The target is UPF0122 protein HG454_002255 from a Clostridiales bacterium.

Target sequence: MEEKIIYYGTLLELYGELLTDKQYSAIDKYYNMDLSLSEIAQEDKITRQAVRDNIKKAEEKLEFFESKLKLYKNFKKEDNIVSKLERNIINLTAKITTLSIDKYEKEKLDNTLKEIIKNVDSLKKI

Starting minibinder: MSRPRRSRDLYKIVLFLRLFLEEEEEGGGDPEDPFFSPRERRHLRRTQALYAADAYDGDDADFFFFFADDDDEAARRRRR

Co-folded model of the target and the binder:
């Protein structure tokens, strides 16, 4: 359930403007606003089944766009790579701290590491 | 609604919509049970036009050229 909420919430960020206003509104209320089908039905003055059908249609359209454009898949791939880089930075920082090398060489490694950290942080802001 | 955050996502969407809508005009699809209704297709045409206008600003086009060549960097080094 939480994984599905995050997934469709992200698809809405990527493709939501490609949906009609009615489709967007129903699925946004369900996944982003955490409203129940009954609450959406009451708010929109339609049946609970009509709400379910609207959300299902919106989900099908979002899946269609993702099948063609793969923006979510690419986002997840890049996010996974950034996460691996962050773990590698942590491990490298720990190893540099314990290295038995002269102070000047250690300082050069630390400076290079700071640049790597800065570059990775910049990737997270794109 | 907000636009996609990244310029290359915007250009991918614009290109897709242009090709998809051109294919629909050439008589593709099952008219008795279309996956996209006429209302949905009109919405997509409107959205494509809005996105294309934003892409026409120029800055995002330069961004596309830069990233499109990243995978070819190794090939350029091997041209020696």
């Amino acid at each position: 359930m939480e994984e599905k909420i995050i997934y469709y919430g992200t698809l809405l960020e990527l493709y939501g403007e490609l949906l009609t206003d009615k489709q967007y509104s129903a699925i946004d209320k369900y996944y982003n606003m955490d409203l129940s089908l009954s609450e959406i039905a009451q708010e929109d003055k339609i049946t609970r089944q009509a709400v379910r059908d609207n959300i299902k249609k919106a989900e099908e359209k979002l899946e269609f766009f993702e099948s063609k454009l793969k923006l979510y898949k690419n986002f997840k791939k890049e996010d996974n790579i950034v996460s691996k880089l962050e773990r590698n930075i942590i491990n490298l920082t720990a190893k540099i701290t314990t290295l038995s090398i002269d102070k000047y060489e250690k300082e050069k490694l630390d400076n290079t590491l700071k640049e790597i950290i800065k570059n990775v942080d910049s990737l997270k802001k794109i | 609604m907000s636009r996609p955050r990244r310029s290359r996502d915007l250009y991918k969407i614009v290109l897709f919509l242009r090709l998809f809508l051109e294919e629909e005009e050439e008589g593709g699809g099952d008219p008795e049970d279309p996956f996209f209704s006429p209302r949905e297709r009109r919405h997509l045409r409107r959205t494509q036009a809005l996105y294309a206008a934003d892409a026409y600003d120029g800055d995002d086009a330069d961004f596309f050229f830069f990233f499109a060549d990243d995978d070819d960097e190794a090939a350029r080094r091997r041209r020696r």

Every structure here is computed, and every verdict on binding is drawn from those predictions, with nothing measured.

We begin with three edits to the binder: D9V, Y11R and L44I. D9 rests against the target's L71, Y11 has no lasting contact, and L44 sits on the target's L18 and F65. Predicted binding is far weaker than for the starting design. The binder can no longer be placed with confidence, so we have no new contacts to read and cannot single out an edit.

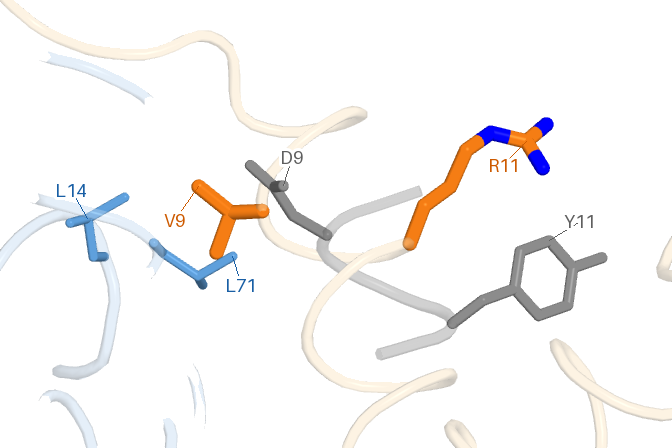
D9V and Y11R near the target's L14 and L71, with old side chains in gray, new ones in orange and target residues in blue. Dashes in these pictures mark polar contacts in a single prediction; the description keeps to bonds found in a majority of the models.

Back on the starting design, we try D9N, F16W and F36Q. D9 touches the target's L71. F16, in the binder's first helix, nestles among the target's F64, F65, K68 and L69, while F36 reaches from a loop to the target's K61, F64 and F65. This design ranks far worse and has no reliable pose. Tryptophan may be too bulky and glutamine too polar for this oily patch, though we cannot separate their effects.

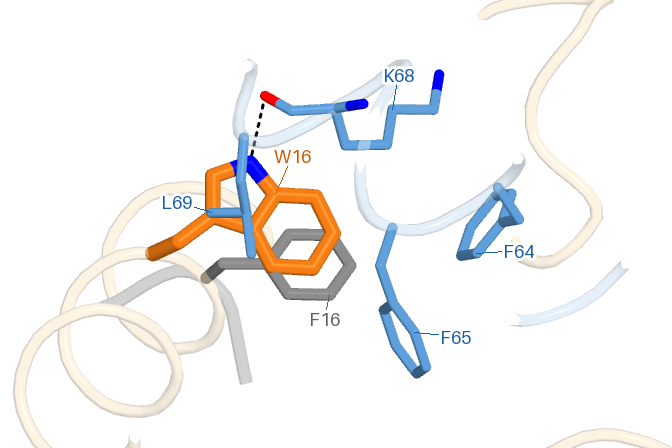
F16W with the target's F64, F65, K68 and L69.

Now take F16Y alone, which adds a hydroxyl to the ring lying among the target's F64, F65, K68 and L69. The design is predicted to bind worse. Tyrosine keeps the target's F64, K68 and L69 but loses F65. A hydroxyl needs both room and a hydrogen-bond partner, and this largely nonpolar site probably offers it little of either.

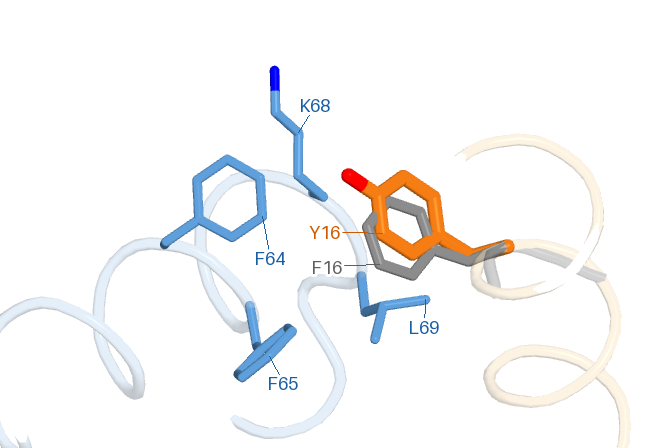
F16Y beside the target's F64, F65, K68 and L69.

Next come L17Y, H43K and Y51H. The binder's L17 only grazes the target's L18. H43, in the second helix, hydrogen-bonds to the backbone of the target's E17 and L19 and lies against its L18, L19 and T20. Y51 touches and hydrogen-bonds to the target's E17. Predicted binding is much weaker, with no dependable placement. A flexible lysine may be unable to reproduce histidine's backbone bonds, but the other edits could matter as much.

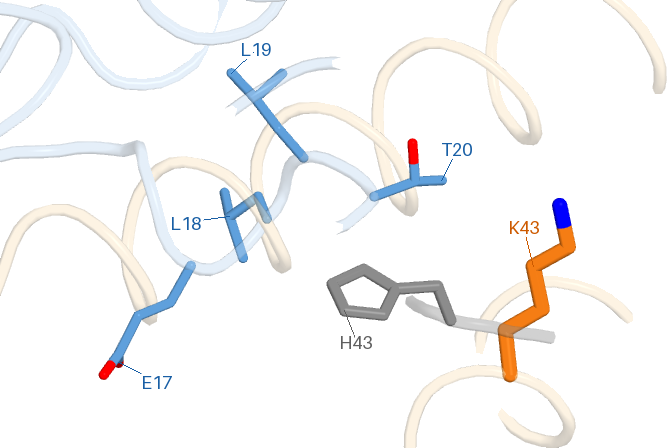
H43K, with the variant laid onto the earlier design's pose, near the target's E17, L18, L19 and T20.

R42E reverses a charge in the binder's second helix, where the arginine makes no regular contact with the target. The design ranks better and becomes the running best, so E42 is carried forward. The glutamate makes no regular contact either, leaving the gain unexplained by the interface. One possibility is that it eases repulsion within an arginine-rich stretch of the binder.

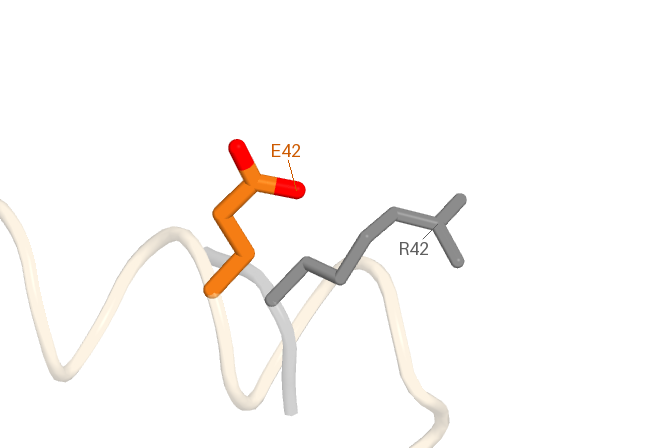
R42E, with no target residue close enough to be drawn.

On that background we combine F16Y, E32D and Y56E. F16 occupies its site among the target's F64, F65, K68 and L69, while the binder's E32 and Y56 have no settled partners on the target. The combination is predicted to bind far worse. The pose shifts, Y16 keeps only the target's K68 and L69, and D32 and E56 remain unengaged. The binder's R6 loses the target's E78 and I126, with R5 taking over at I126. Lost aromatic packing probably contributes, though the other edits may add to it.

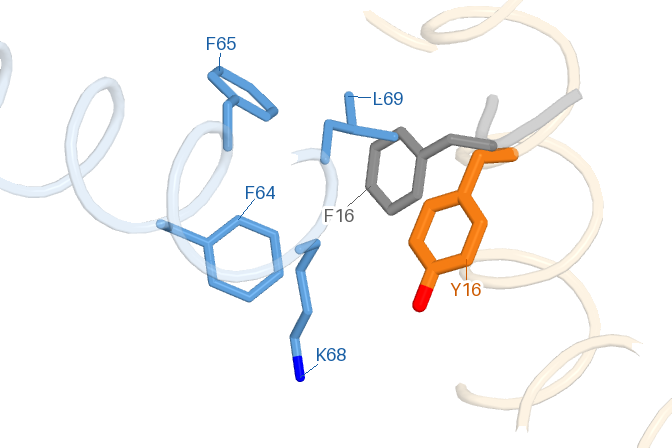
F16Y and the target's F64, F65, K68 and L69.

What does F16Y do alone, now that E42 is present? The phenylalanine again starts out against the target's F64, F65, K68 and L69. Predicted binding is weaker than for the running best. Tyrosine holds the target's K68 and L69 but leaves both F64 and F65, so this edit by itself is enough to undo the ring-to-ring packing.

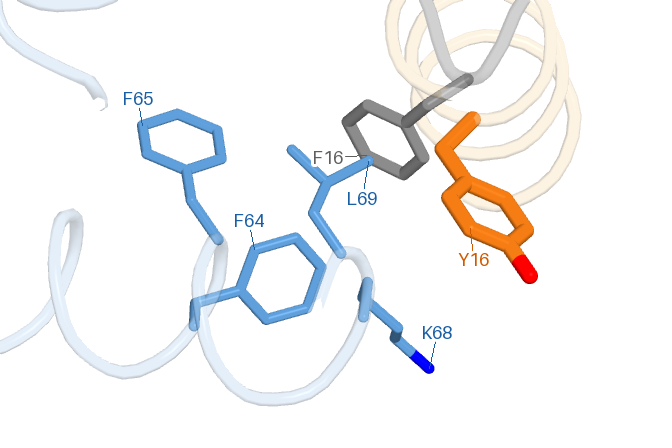
F16Y shown against the target's F64, F65, K68 and L69.

P4E replaces a proline at the start of the binder's first helix that has no consistent target contact. It ranks worse. E4 finds no partner, but its neighbours rearrange: the binder's M1 gains the target's L14, R5 gains F75 and a salt bridge to E78, and R6 loses E78 and I126. Removing the rigid proline may loosen this end, though the contacts do not show why the exchange is unfavorable.

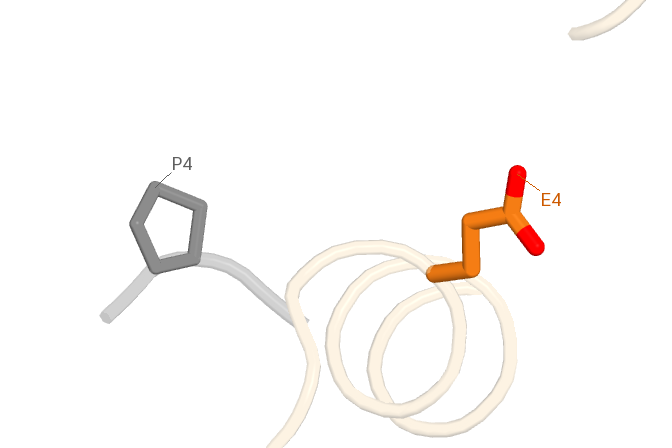
P4E, with the old binder laid onto the new pose and no target residue near enough to draw.

We turn to L21F, E26R and L44I. The binder's L21 and E26 make no persistent contact, and L44 lies on the target's L18 and F65. The design is predicted to bind much worse, and its position on the target is uncertain. It shares L44I with the first design, which also lost its pose, but both carry other edits, so that is only a suspicion.

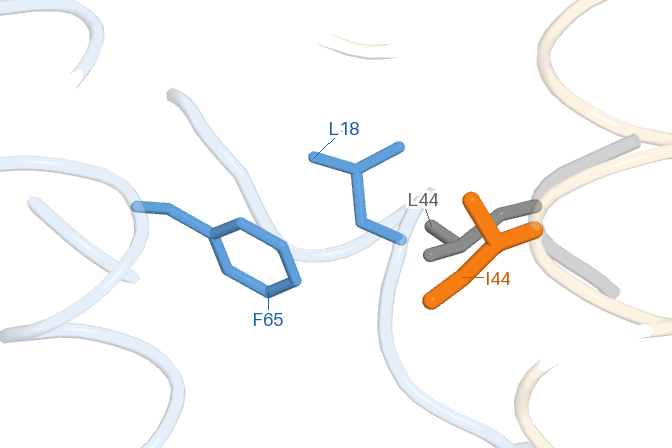
L44I with the target's L18 and F65.

D9V on its own puts a small hydrophobic side chain where the binder's aspartate meets the target's L71. Predicted binding is weaker. Valine still touches L71, but the binder's R6 loses its salt bridge to the target's E78 and its contact with I126. Valine seems a natural partner for leucine, yet here it gains no new contact that might offset that loss.

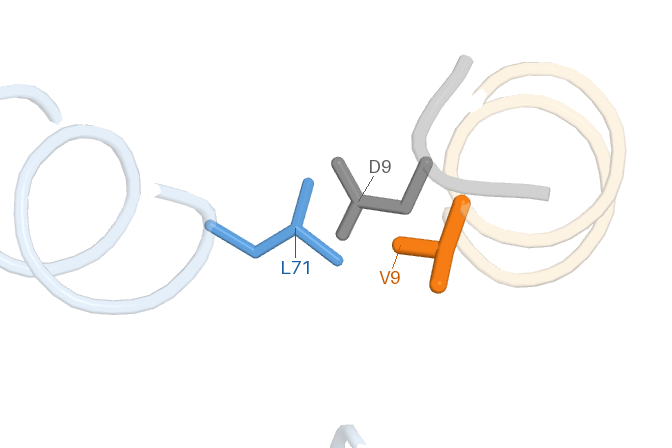
D9V next to the target's L71.

L19Q makes a position in the binder's first helix polar, replacing a leucine that does not regularly touch the target. The design ranks about the same, and we keep the running best. Glutamine stays out of the interface too, which probably explains why the swap matters so little.

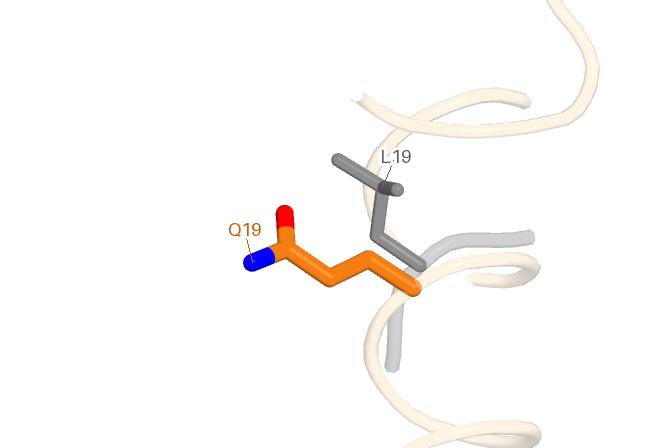
L19Q, with no target residue within drawing range.

The next design joins F16Y, L44I and F63E. F16 contacts the target's F64, F65, K68 and L69, L44 contacts its L18 and F65, and F63, in the binder's third helix, has no stable target partner. Predicted binding is far weaker, and no trustworthy pose emerges. F16Y alone left the binder in place, so the other edits probably add to the disruption.

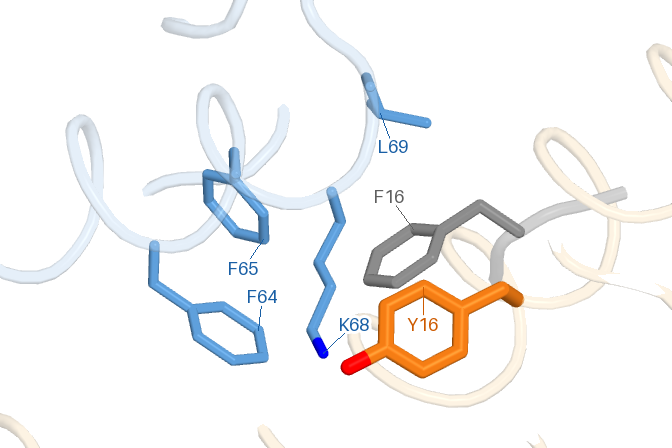
F16Y amid the target's F64, F65, K68 and L69.

Now we make P4E, D9V and K12A, all in the binder's first helix. P4 has no steady partner, D9 touches the target's L71, and K12 lies against the target's L69 and hydrogen-bonds to its backbone. This design is predicted to bind better, and all three edits join E42 in the new running best.

The pose shifts. E4 now touches the target's I126, V9 reaches F75 as well as L71, and A12 settles against L71. The binder's M1 gains the target's E13 and L14, and S2 hydrogen-bonds to the backbone of I126. In exchange, the binder's R6 gives up the target's E78 and I126, and I13 gives up L71. P4E and D9V each ranked worse alone, so context matters. Perhaps the small alanine lets the helix reseat so that valine fits, but K12A is never tested alone, and the credit belongs to the combination.

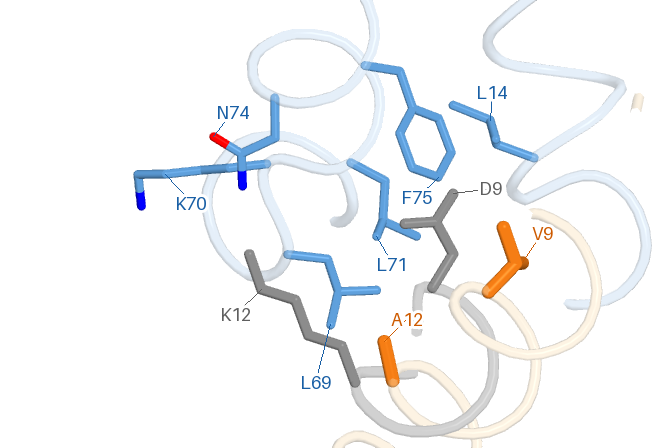
K12A and D9V with the target's L14, L69, K70, L71, N74 and F75.

From here we try E4D, F35H and F67S. The binder's E4 touches the target's I126. Its loop residue F35 rests on the target's E60, K61 and F64 and hydrogen-bonds to K61 through its own backbone, while its F67 just brushes the target's E17. The design ranks far worse and cannot be docked with confidence. The smaller, more polar histidine may cover that surface poorly, although no edit is isolated here.

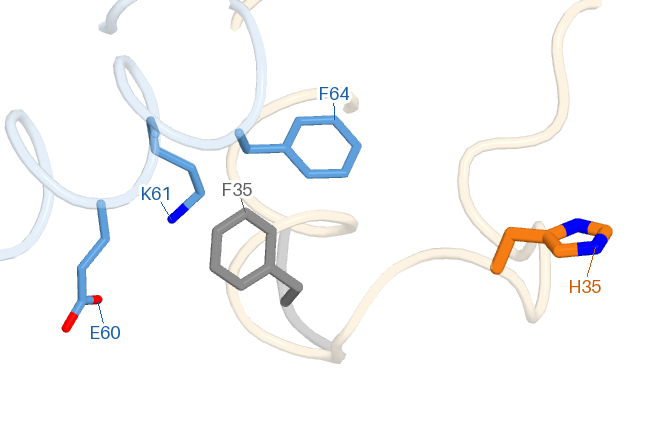
F35H, with the variant laid onto the earlier design's pose, beside the target's E60, K61 and F64.

Consider Y11R, F16Y and E32D together. The binder's Y11 and E32 have no lasting target contacts, and F16 still sits among the target's F64, F65, K68 and L69. Predicted binding is much weaker. R11 and D32 gain no partners, and Y16 retains only the target's K68 and L69. The binder's S2 and R5 also lose their hydrogen bonds to the backbone of the target's I126 and F75, respectively. A poor fit at position 16 may be unsettling the helix, possibly helped by the other edits.

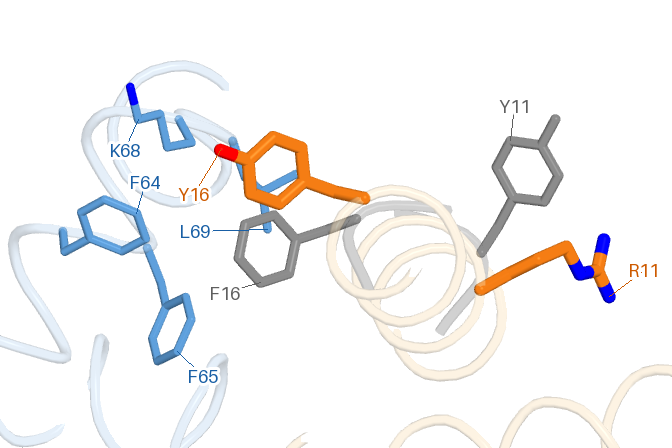
F16Y and Y11R, with the target's F64, F65, K68 and L69.

We then apply F16Y alone to this running best, where the ring has the same neighbours, the target's F64, F65, K68 and L69. It ranks worse. Tyrosine keeps the target's F65, K68 and L69 but loses F64. The binder's F20 loses F64 as well, and S2 loses its bond to the target's I126 backbone. On each background, then, the hydroxyl appears to disturb packing against the target's phenylalanines.

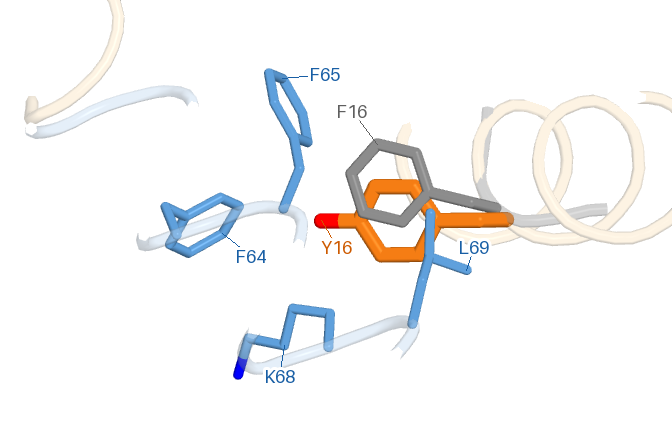
F16Y alongside the target's F64, F65, K68 and L69.

L44I by itself changes only the branching of a second-helix side chain, which in the running best rests on the target's L18. The design is predicted to bind far worse, with no credible pose. Isoleucine branches close to the backbone and is less favorable in a helix, so it may spoil the local fit or the binder's own packing. Every earlier design carrying L44I also lost its pose, and this edit could account for that.

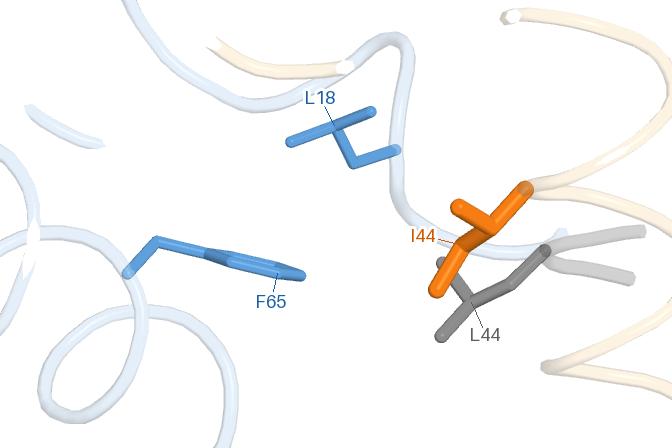
L44I near the target's L18 and F65.

Next we group F16Y, L44I and D59E. F16 lies among the target's F64, F65, K68 and L69, L44 touches its L18, and the binder's loop residue D59 has no regular contact. This ranks far worse, again without a reliable placement. L44I does as much alone, so we learn little about D59E.

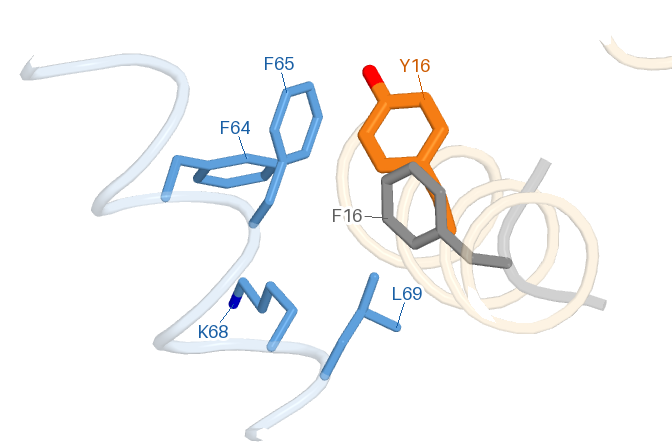
F16Y in relation to the target's F64, F65, K68 and L69.

T47H enlarges a residue in the binder's second helix that only skims the target's E17 and L18. Predicted binding is weaker. Histidine does lie against the target's E17 and hydrogen-bond to its backbone, so the contacts do not explain the decline. The larger ring may carry a cost in strain or displaced water that outweighs what it gains.

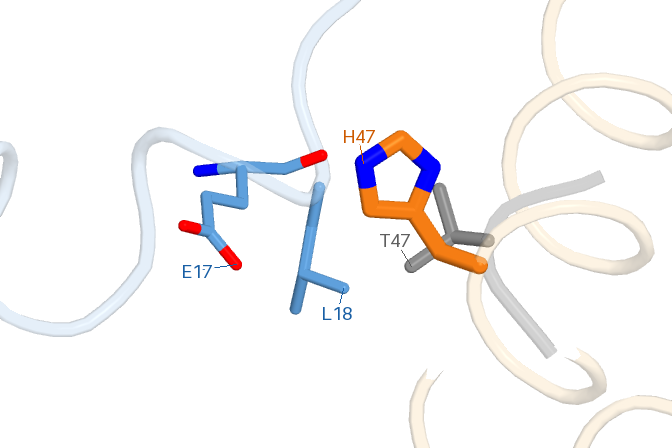
T47H with the target's E17 and L18.

The best design overall is therefore the one carrying P4E, D9V, K12A and R42E. It ranks far better than the start, and its interface is predicted with confidence.

Final sequence: MSRERRSRVLYAIVLFLRLFLEEEEEGGGDPEDPFFSPREREHLRRTQALYAADAYDGDDADFFFFFADDDDEAARRRRR

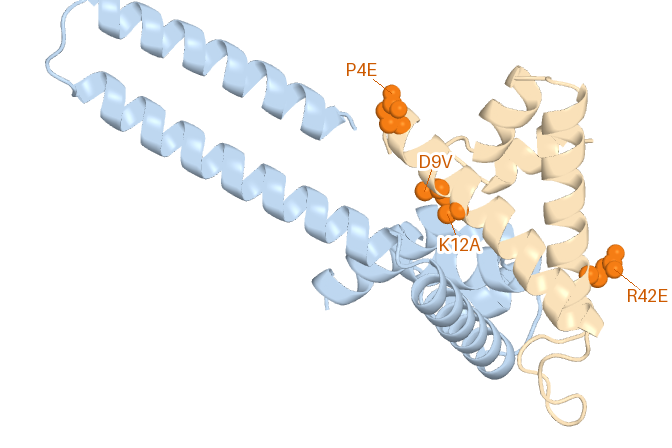
The whole final complex, with the target in pale blue, the binder in pale orange and side chains that differ from the start as orange spheres.

So what does this target want? The predictions favor closely fitted nonpolar side chains over its L18, F64, F65 and L69. The best-supported choices in the binder are phenylalanine at 16 and leucine at 44. The binder's F20, F35 and F36 add aromatic cover around the target's F64, and its I13 and L17 meet the target's L18, though none of these is tested alone. Against the target's L71 and F75, the predictions favor the binder's small V9 and A12, introduced together with E4, which touches the target's I126.

Polar contacts surround this core in the model. The binder's H43 hydrogen-bonds to the backbone of the target's E17 and L19, and Y51 hydrogen-bonds to E17. Its E40 pairs with the target's K61 and Q23, and its R5 and R8 form salt bridges with the target's E78, with R5 also reaching D79. Away from the interface, glutamate is favored over arginine at binder position 42.

The predictions argue against tyrosine at 16, isoleucine at 44, histidine at 47, and P4E or D9V in isolation. Here even a conservative edit can sharply weaken predicted binding, and an added hydrogen bond need not strengthen it.